Reshaping a minibinder against a Bacillota NAD(+) diphosphatase

The binder covers a patch of the NAD(+) diphosphatase where several strands meet a set of loops. Tyrosines, methionines and other hydrophobic side chains line this surface, with charged residues around it. The binder, a 66-residue helical protein, meets it mainly with its second and third helices. All structures and binding effects described here are computed estimates that experiments would have to confirm.

Target sequence: MFYKTMTYCPECGHPLEKKFLEHEGDIPYCSQCESFRFPVFNTAISAILFNETHDKILLIKQYNMPQHILLAGYVSQGENAEATVAREINEELGLTVKSLTFNATKYYERSNSLMINFAVTVTGDVNPNYEIDDWDWFSIAEAKRAIKDGSLAEQFLLEFLAKI

Starting binder: SLYEKLKGMSEEELKNYFSREFRKAFALFAAQQGEGLTEKEVEEIYERLRKFFRKQYNYYYNLLFN

Structure prediction before any mutation:
């Protein structure tokens, strides 16, 4: 899940070599299968959760960690990212998605993950799962102060706010 | 509920479930902190999450098997 480089063919287990493919560069190649093995990466979502009046953002704390963060989750095989947003929000917080809007993406090299961020309007009463230690509704100004400086969560929030 | 999701798992399935949840949580939580984490900060996040998921595993192990 965290590795961005394949060393062995996923079909037959043979060691991969690099082979030049025009317009693609050096791509992992299995000489036994006679096939290129294009790199893969993980896909995850994160969500800026707005109340219906869009004056408050829900931030959470998880795993006994002190930081306020955005809700996030991996996209499952065969699931669209929009569906992942709705599923994770319901599973972790018991909330319902009213609408969502794509905001931005960021590739995070340490975990070989493409992070897809959405601005989401939610309804219902928060019913947190075991992962959530704390949660609260923050004004926009409070949310900016609560999110760690330099974090991806901050980058996504500021990018969204610049567009509205 | 989580209990209903875990009910019926073997001991090995329960262990694997929380191991997967730990690895997923670590990757996502670290990513949200941004690219500026030091190696010491990454190690601290890893250890705190490992302890959290160990406690969850122990709780559900006792609930389901003891």
């Amino acid at each position: 899940m965290f590795y961005k480089t394949m060393t062995y063919c996923p079909e037959c287990g043979h060691p991969l070599e690099k082979k030049f493919l025009e317009h693609e560069g050096d791509i992992p190649y299995c000489s036994q299968c006679e096939s290129f093995r294009f790199p893969v990466f993980n896909t995850a979502i994160s969500a800026i959760l707005f109340n219906e009046t869009h004056d408050k953002i829900l931030l959470i704390k998880q795993y006994n960690m002190p930081q306020h963060i955005l809700l996030a989750g991996y996209v499952s095989q065969g699931e669209n990212a929009e569906a992942t947003v709705a599923r994770e929000i319901n599973e972790e917080l018991g909330l319902t998605v009213k609408s969502l809007t794509f905001n931005a993406t960021k590739y995070y090299e340490r975990s070989n993950s493409l992070m897809i961020n959405f601005a989401v309007t939610v309804t219902g009463d928060v019913n947190p799962n075991y992962e959530i230690d704390d949660w609260d509704w923050f004004s926009i100004a409070e949310a900016k102060r609560a999110i760690k400086d330099g974090s991806l969560a901050e980058q996504f929030l500021l990018e969204f706010l610049a567009k509205i | 509920s989580l209990y209903e999701k875990l009910k019926g798992m073997s001991e090995e399935e329960l262990k694997n479930y929380f191991s997967r949840e730990f690895r997923k949580a670590f990757a996502l939580f670290a990513a949200q902190q941004g690219e500026g984490l030091t190696e010491k900060e990454v190690e601290e996040i890893y250890e705190r999450l490992r302890k959290f998921f160990r406690k969850q595993y122990n709780y559900y192990y006792n609930l389901l098997f003891n």

At the start, the binder's second helix rests L28 on target G73, Y74 and M115, and F29 on target M65, Q67 and I69. Its third helix lies against target Y63, N64, M65 and Y130. Mutations always refer to the binder, and each design is made from the running best and compared with it.

The first design, L2→V/R48→Y, has lower predicted affinity. V2 still touches target Y130. Y48 hydrogen-bonds to the target backbone at Y63 and N64 but gives up the arginine's packing on M65, while binder F29 loses target Q67 and I69. The new hydrogen bonding may not make up for looser packing along this loop.

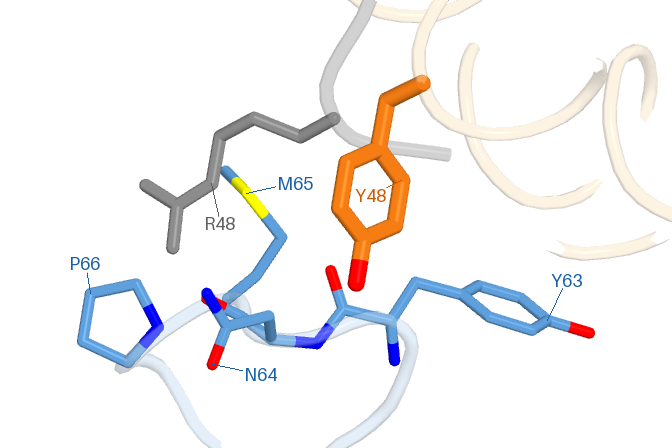
R48→Y beside target Y63, N64, M65 and P66, with the old side chain gray, the new one orange and target residues blue. In every panel, a dashed line is a polar contact in that particular model; some don't hold up in repeat predictions, and the text doesn't count them.

R23→Y/L37→F/F52→Y leaves predicted affinity about the same. Y23 only grazes the target, and F37 gains packing on target K148. Y52 keeps target Y63 and N64 but loses Y130, as do binder F53 and Q56. The gains and losses may cancel.

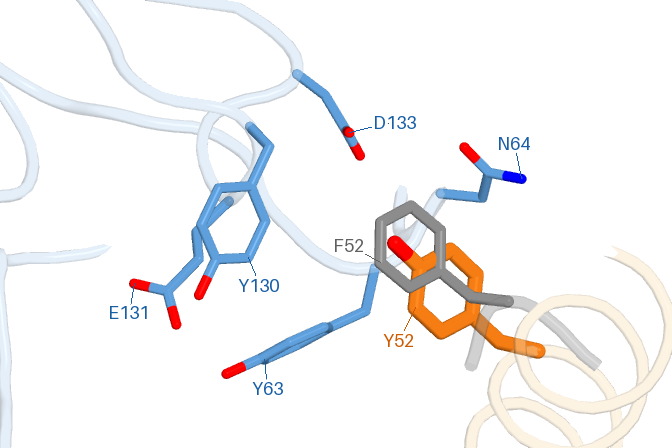
F52→Y with target Y63, N64, Y130, E131 and D133.

With E35→D/R48→N, predicted affinity is higher. In the loop after the binder's second helix, the shorter D35 trades packing on target Y108 for a salt bridge with target K106. N48 loses the arginine's backbone hydrogen bond but stays on target M65, and binder F29 gains target Y63. The charge pair is a plausible contributor, though neither mutation is tested alone. This becomes the running best.

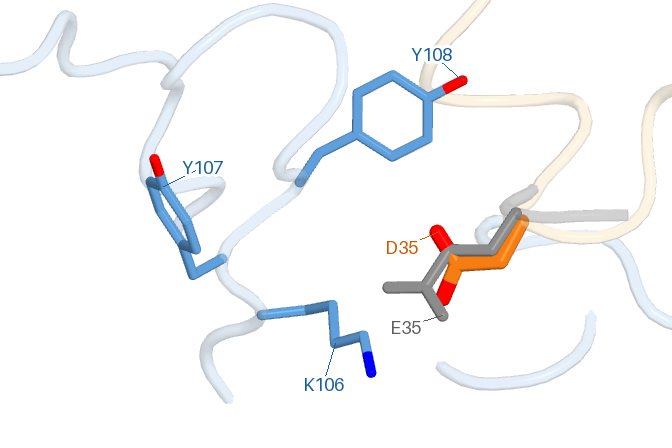
E35→D with target K106, Y107 and Y108.

R20→E/F29→Y makes little difference to predicted affinity. Position 20 has no steady contact with either charge. Y29 loses target Q67 but still lies on Y63, M65 and I69, so this site appears to tolerate a hydroxyl on the ring.

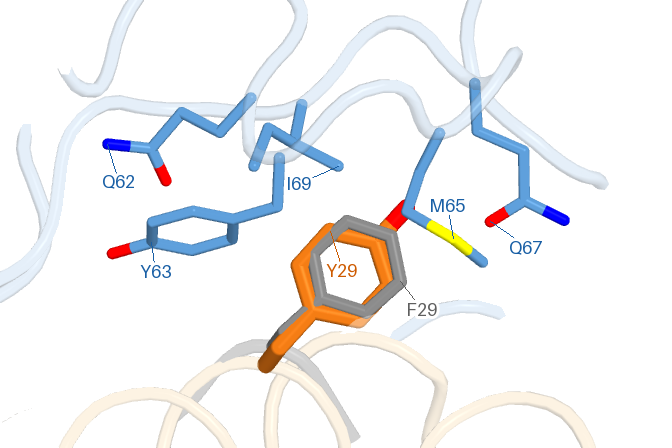
F29→Y among target Q62, Y63, M65, Q67 and I69.

Predicted affinity is lower for A27→F/F29→V. The large F27 reaches target F2 and S111, which the alanine did not pack against. V29, however, keeps only target Y63 and loses M65, Q67 and I69. A short branched side chain probably cannot span the hydrophobic patch that the ring covers.

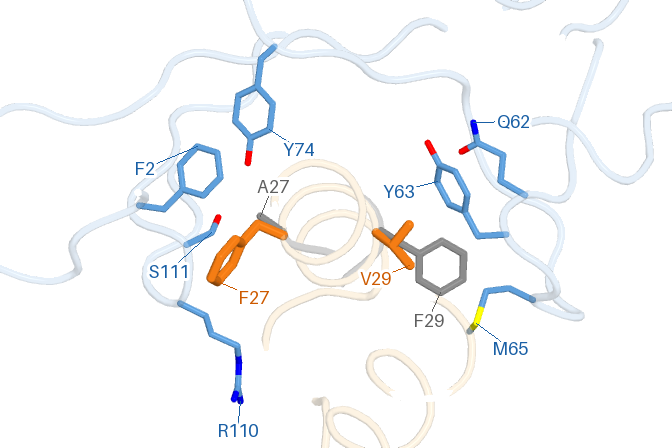
F29→V and A27→F with target F2, Y63, M65, Y74 and S111.

E21→K/A25→G has about the same predicted affinity as the running best. K21 turns a like-charge approach to target E131 into a salt bridge, while G25, lacking a methyl group, nearly loses target Y63. The effects could offset each other, or both could be small.

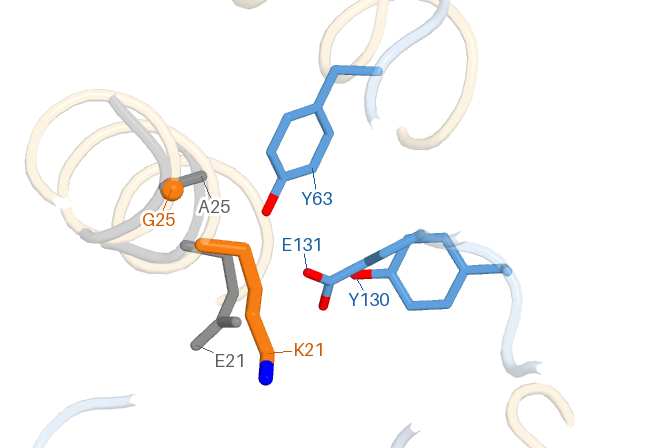
E21→K and A25→G near target Y63, Y130 and E131.

F29→L/L49→E gives much lower predicted affinity. L29 holds target M65 and I69 but loses Y63 and Q67. E49 loses target M65 and puts a carboxylate against Y63, with no salt bridge to compensate. Removing a ring and bringing charge into a hydrophobic patch could both be costly.

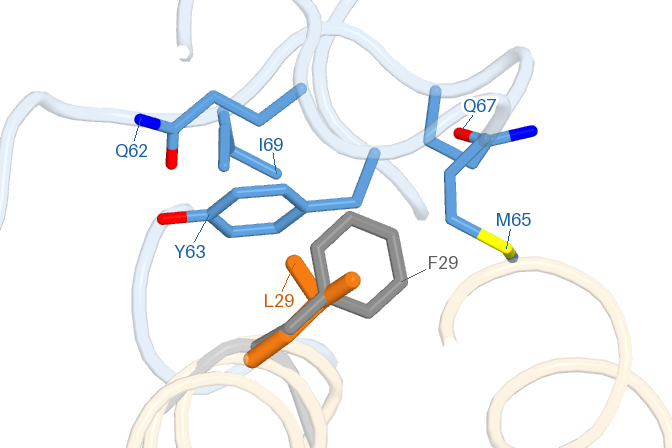
F29→L with target Q62, Y63, M65, Q67 and I69.

For Q33→R/V42→L, predicted affinity is lower. R33 packs against target Q67 and K148, where the glutamine made only glancing contact, but it brings its positive charge close to the lysine's. L42 loses the valine's contact with target F2, and binder L49 leaves target M65. Repulsion and lost packing are both possible causes.

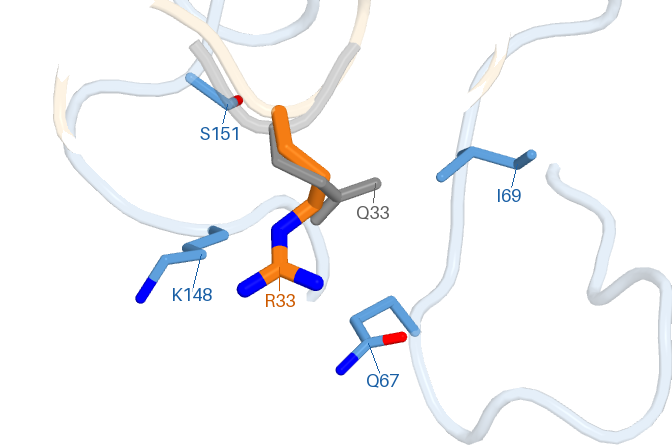
Q33→R near target Q67, I69, K148 and S151.

A30→V/F52→Y barely moves predicted affinity. V30 packs on target Y108 in place of the alanine's backbone hydrogen bond to it and contact with target F2. Y52 again keeps target Y63 and N64 while losing Y130, which suggests that tyrosine is acceptable here without adding much.

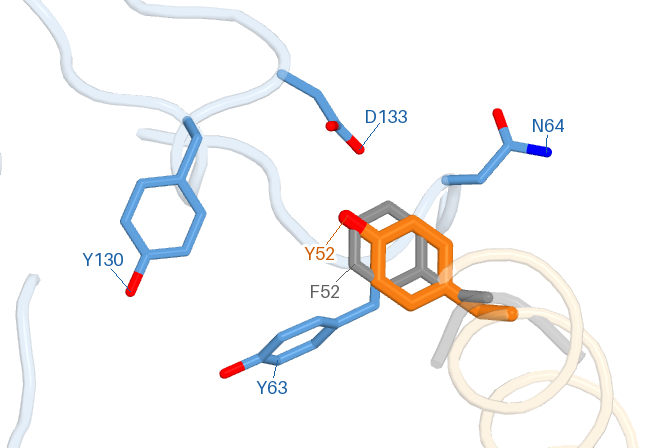
F52→Y beside target Y63, N64, Y130 and D133.

Q33→N/N48→K/F52→V lowers predicted affinity. N33 remains marginal to the interface, and K48 keeps the contact with target M65. The clearest change is at V52, which only brushes target Y63 and N64 and loses Y130, as does binder Q56. Losing the ring between these target tyrosines is a likely cause, though it is not isolated.

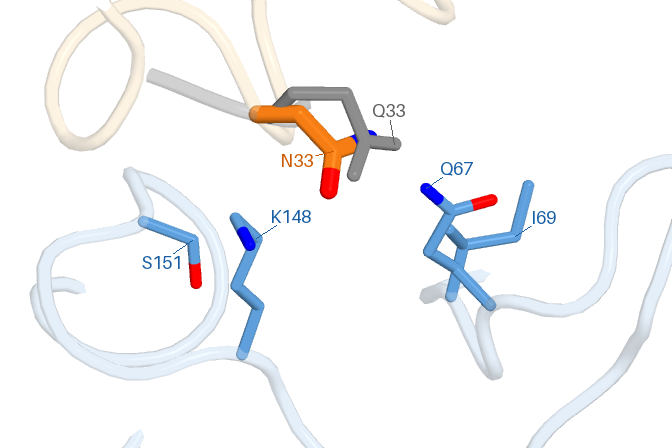
Q33→N with target Q67, I69, K148 and S151.

Predicted affinity is higher with A27→D/F29→Y/Q56→Y. D27 packs against target S111, and Y29 covers target Y63, M65 and I69. Y56 replaces a flexible amide with a broad ring against target Y130. Binder F52 also gains target E131, and the backbone of binder Q32 adds a hydrogen bond to target A153. Since F29→Y sat in an unchanged design earlier, positions 27 and 56 are the likelier contributors. All three mutations enter the running best.

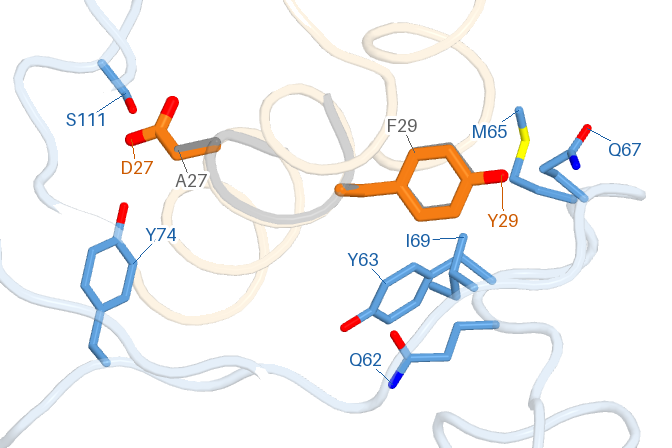
F29→Y and A27→D with target Y63, M65, I69, Y74 and S111.

A31→I/L49→T also has higher predicted affinity. I31 keeps target Y108 and extends to M115, plausibly filling hydrophobic space that alanine left empty. The smaller T49 largely withdraws from target Y63 and M65, so close packing at this position appears dispensable. Elsewhere, binder L28 gains target A72 and binder E41 forms a salt bridge with target K148. The pair is carried forward as the running best.

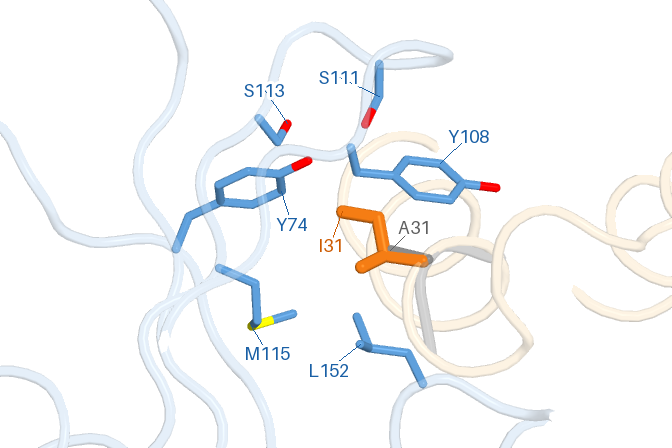
A31→I among target Y74, Y108, S111, S113, M115 and L152.

M9→K/F52→H leaves predicted affinity essentially level. Position 9 has no steady target contact before or after. H52 loses target E131 but packs on Y63 and Y130 and hydrogen-bonds to the Y130 backbone. A smaller polar ring seems able to stand in for phenylalanine.

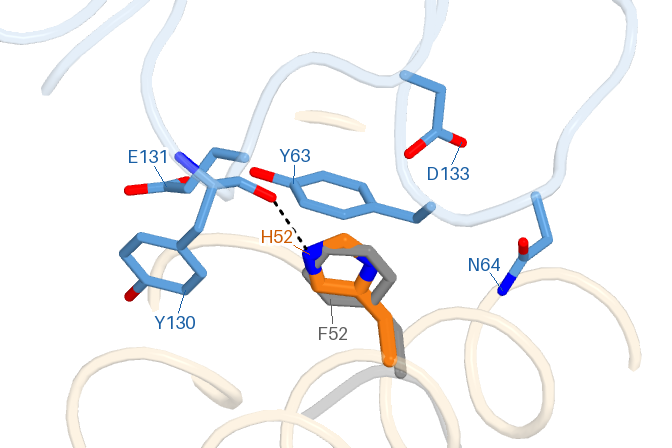
F52→H with target Y63, N64, Y130, E131 and D133.

D35→E/F52→H yields no clear change in predicted affinity. H52 repeats its contacts, and binder E41 loses its salt bridge to target K148. E35 now pairs with target K106 just as the aspartate does, so in this setting either acid appears to serve.

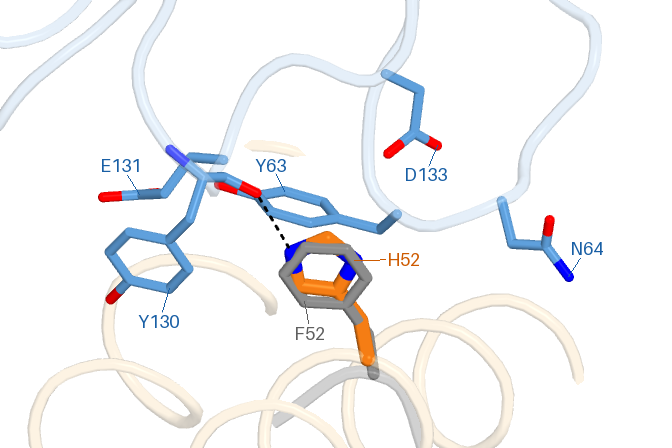
F52→H beside target Y63, N64, Y130, E131 and D133.

Predicted affinity is far lower for D27→A/Y29→Q/F52→K. A27 loses target S111, and Q29 keeps only target Y63, leaving M65 and I69. K52 forms a salt bridge with target D133 but loses Y130 and E131, and binder F53 also leaves Y130. The new charge pair does not rescue the design, probably because two aromatic rings are removed at once.

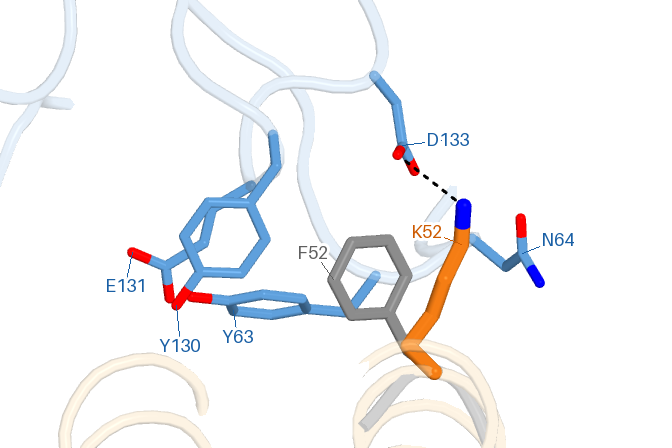
F52→K with target Y63, N64, Y130, E131 and D133.

Y29→F/F53→I results in lower predicted affinity. F29 covers the tyrosine's patch and regains target Q67. I53 only skims target Y63 and Y130, where the phenylalanine packed on both and on E131. The two rings seemed interchangeable at position 29 earlier, so position 53 is the likelier source of the loss.

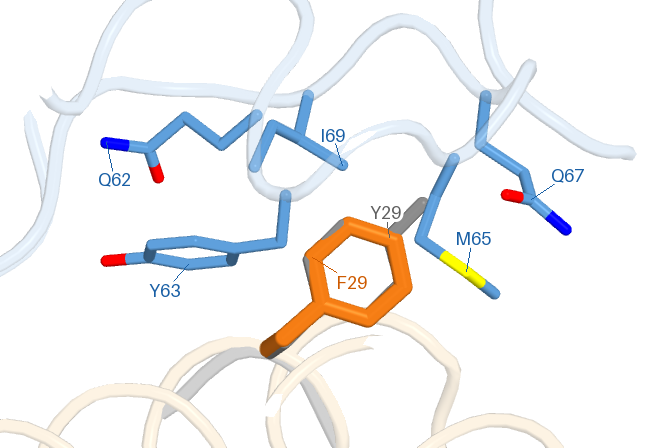
Y29→F among target Q62, Y63, M65, Q67 and I69.

With L2→V/R23→E, predicted affinity holds about steady. V2 keeps target Y130, and position 23 stays at the fringe. Binder D27 gains a hydrogen bond to the backbone of target M1, while binder E41 loses its salt bridge. The tolerance of V2 here hints that R48→Y caused the drop in the first design.

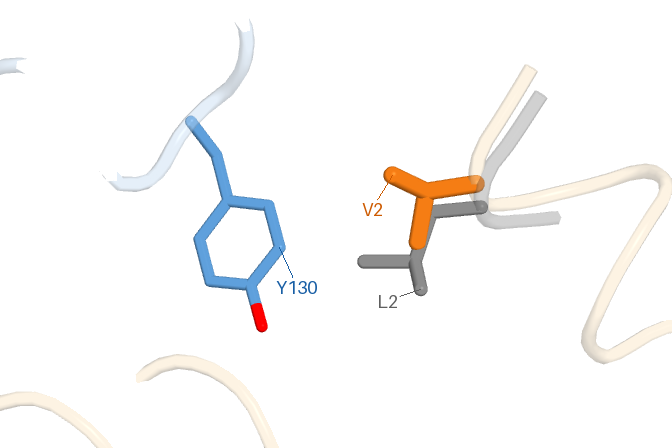
L2→V next to target Y130.

The best design overall is the one completed by A31→I/L49→T. It carries A27→D/F29→Y/A31→I/E35→D/R48→N/L49→T/Q56→Y, its modelled interface is confident, and its predicted affinity is far higher than the starting binder's.

Final binder: SLYEKLKGMSEEELKNYFSREFRKAFDLYAIQQGDGLTEKEVEEIYENTRKFFRKYYNYYYNLLFN

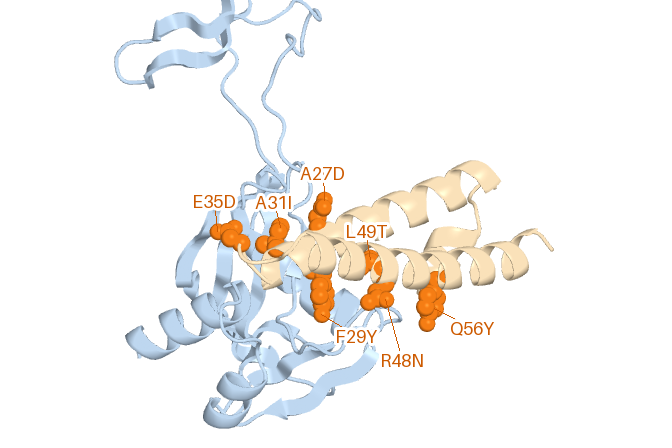
The final complex, with the target pale blue, the binder pale orange and side chains that differ from the start as orange spheres.

Against this target, the predictions favor aromatic rings on the hydrophobic loop surfaces: tyrosine or phenylalanine at binder position 29 over target Y63, M65 and I69, and rings at 52, 53 and 56 around target Y130. Position 52 accepts phenylalanine, tyrosine or histidine. Hydrophobic L28 and I31 cover the target strands at A72 to Y74, Y108 and M115, while binder Q32 hydrogen-bonds to the target backbone at L70, L152 and A153. Around this core, the favored design has an acid at 35 facing target K106, aspartate at 27 beside target S111, and compact neutral residues at 48 and 49.

The predictions argue against replacing the rings at 29, 52 or 53 with aliphatic or flexible polar side chains, even to gain a salt bridge. They also suggest avoiding an acid at 49, a positive charge at 33 beside target K148, and tyrosine at 48, although each was tried only alongside another mutation.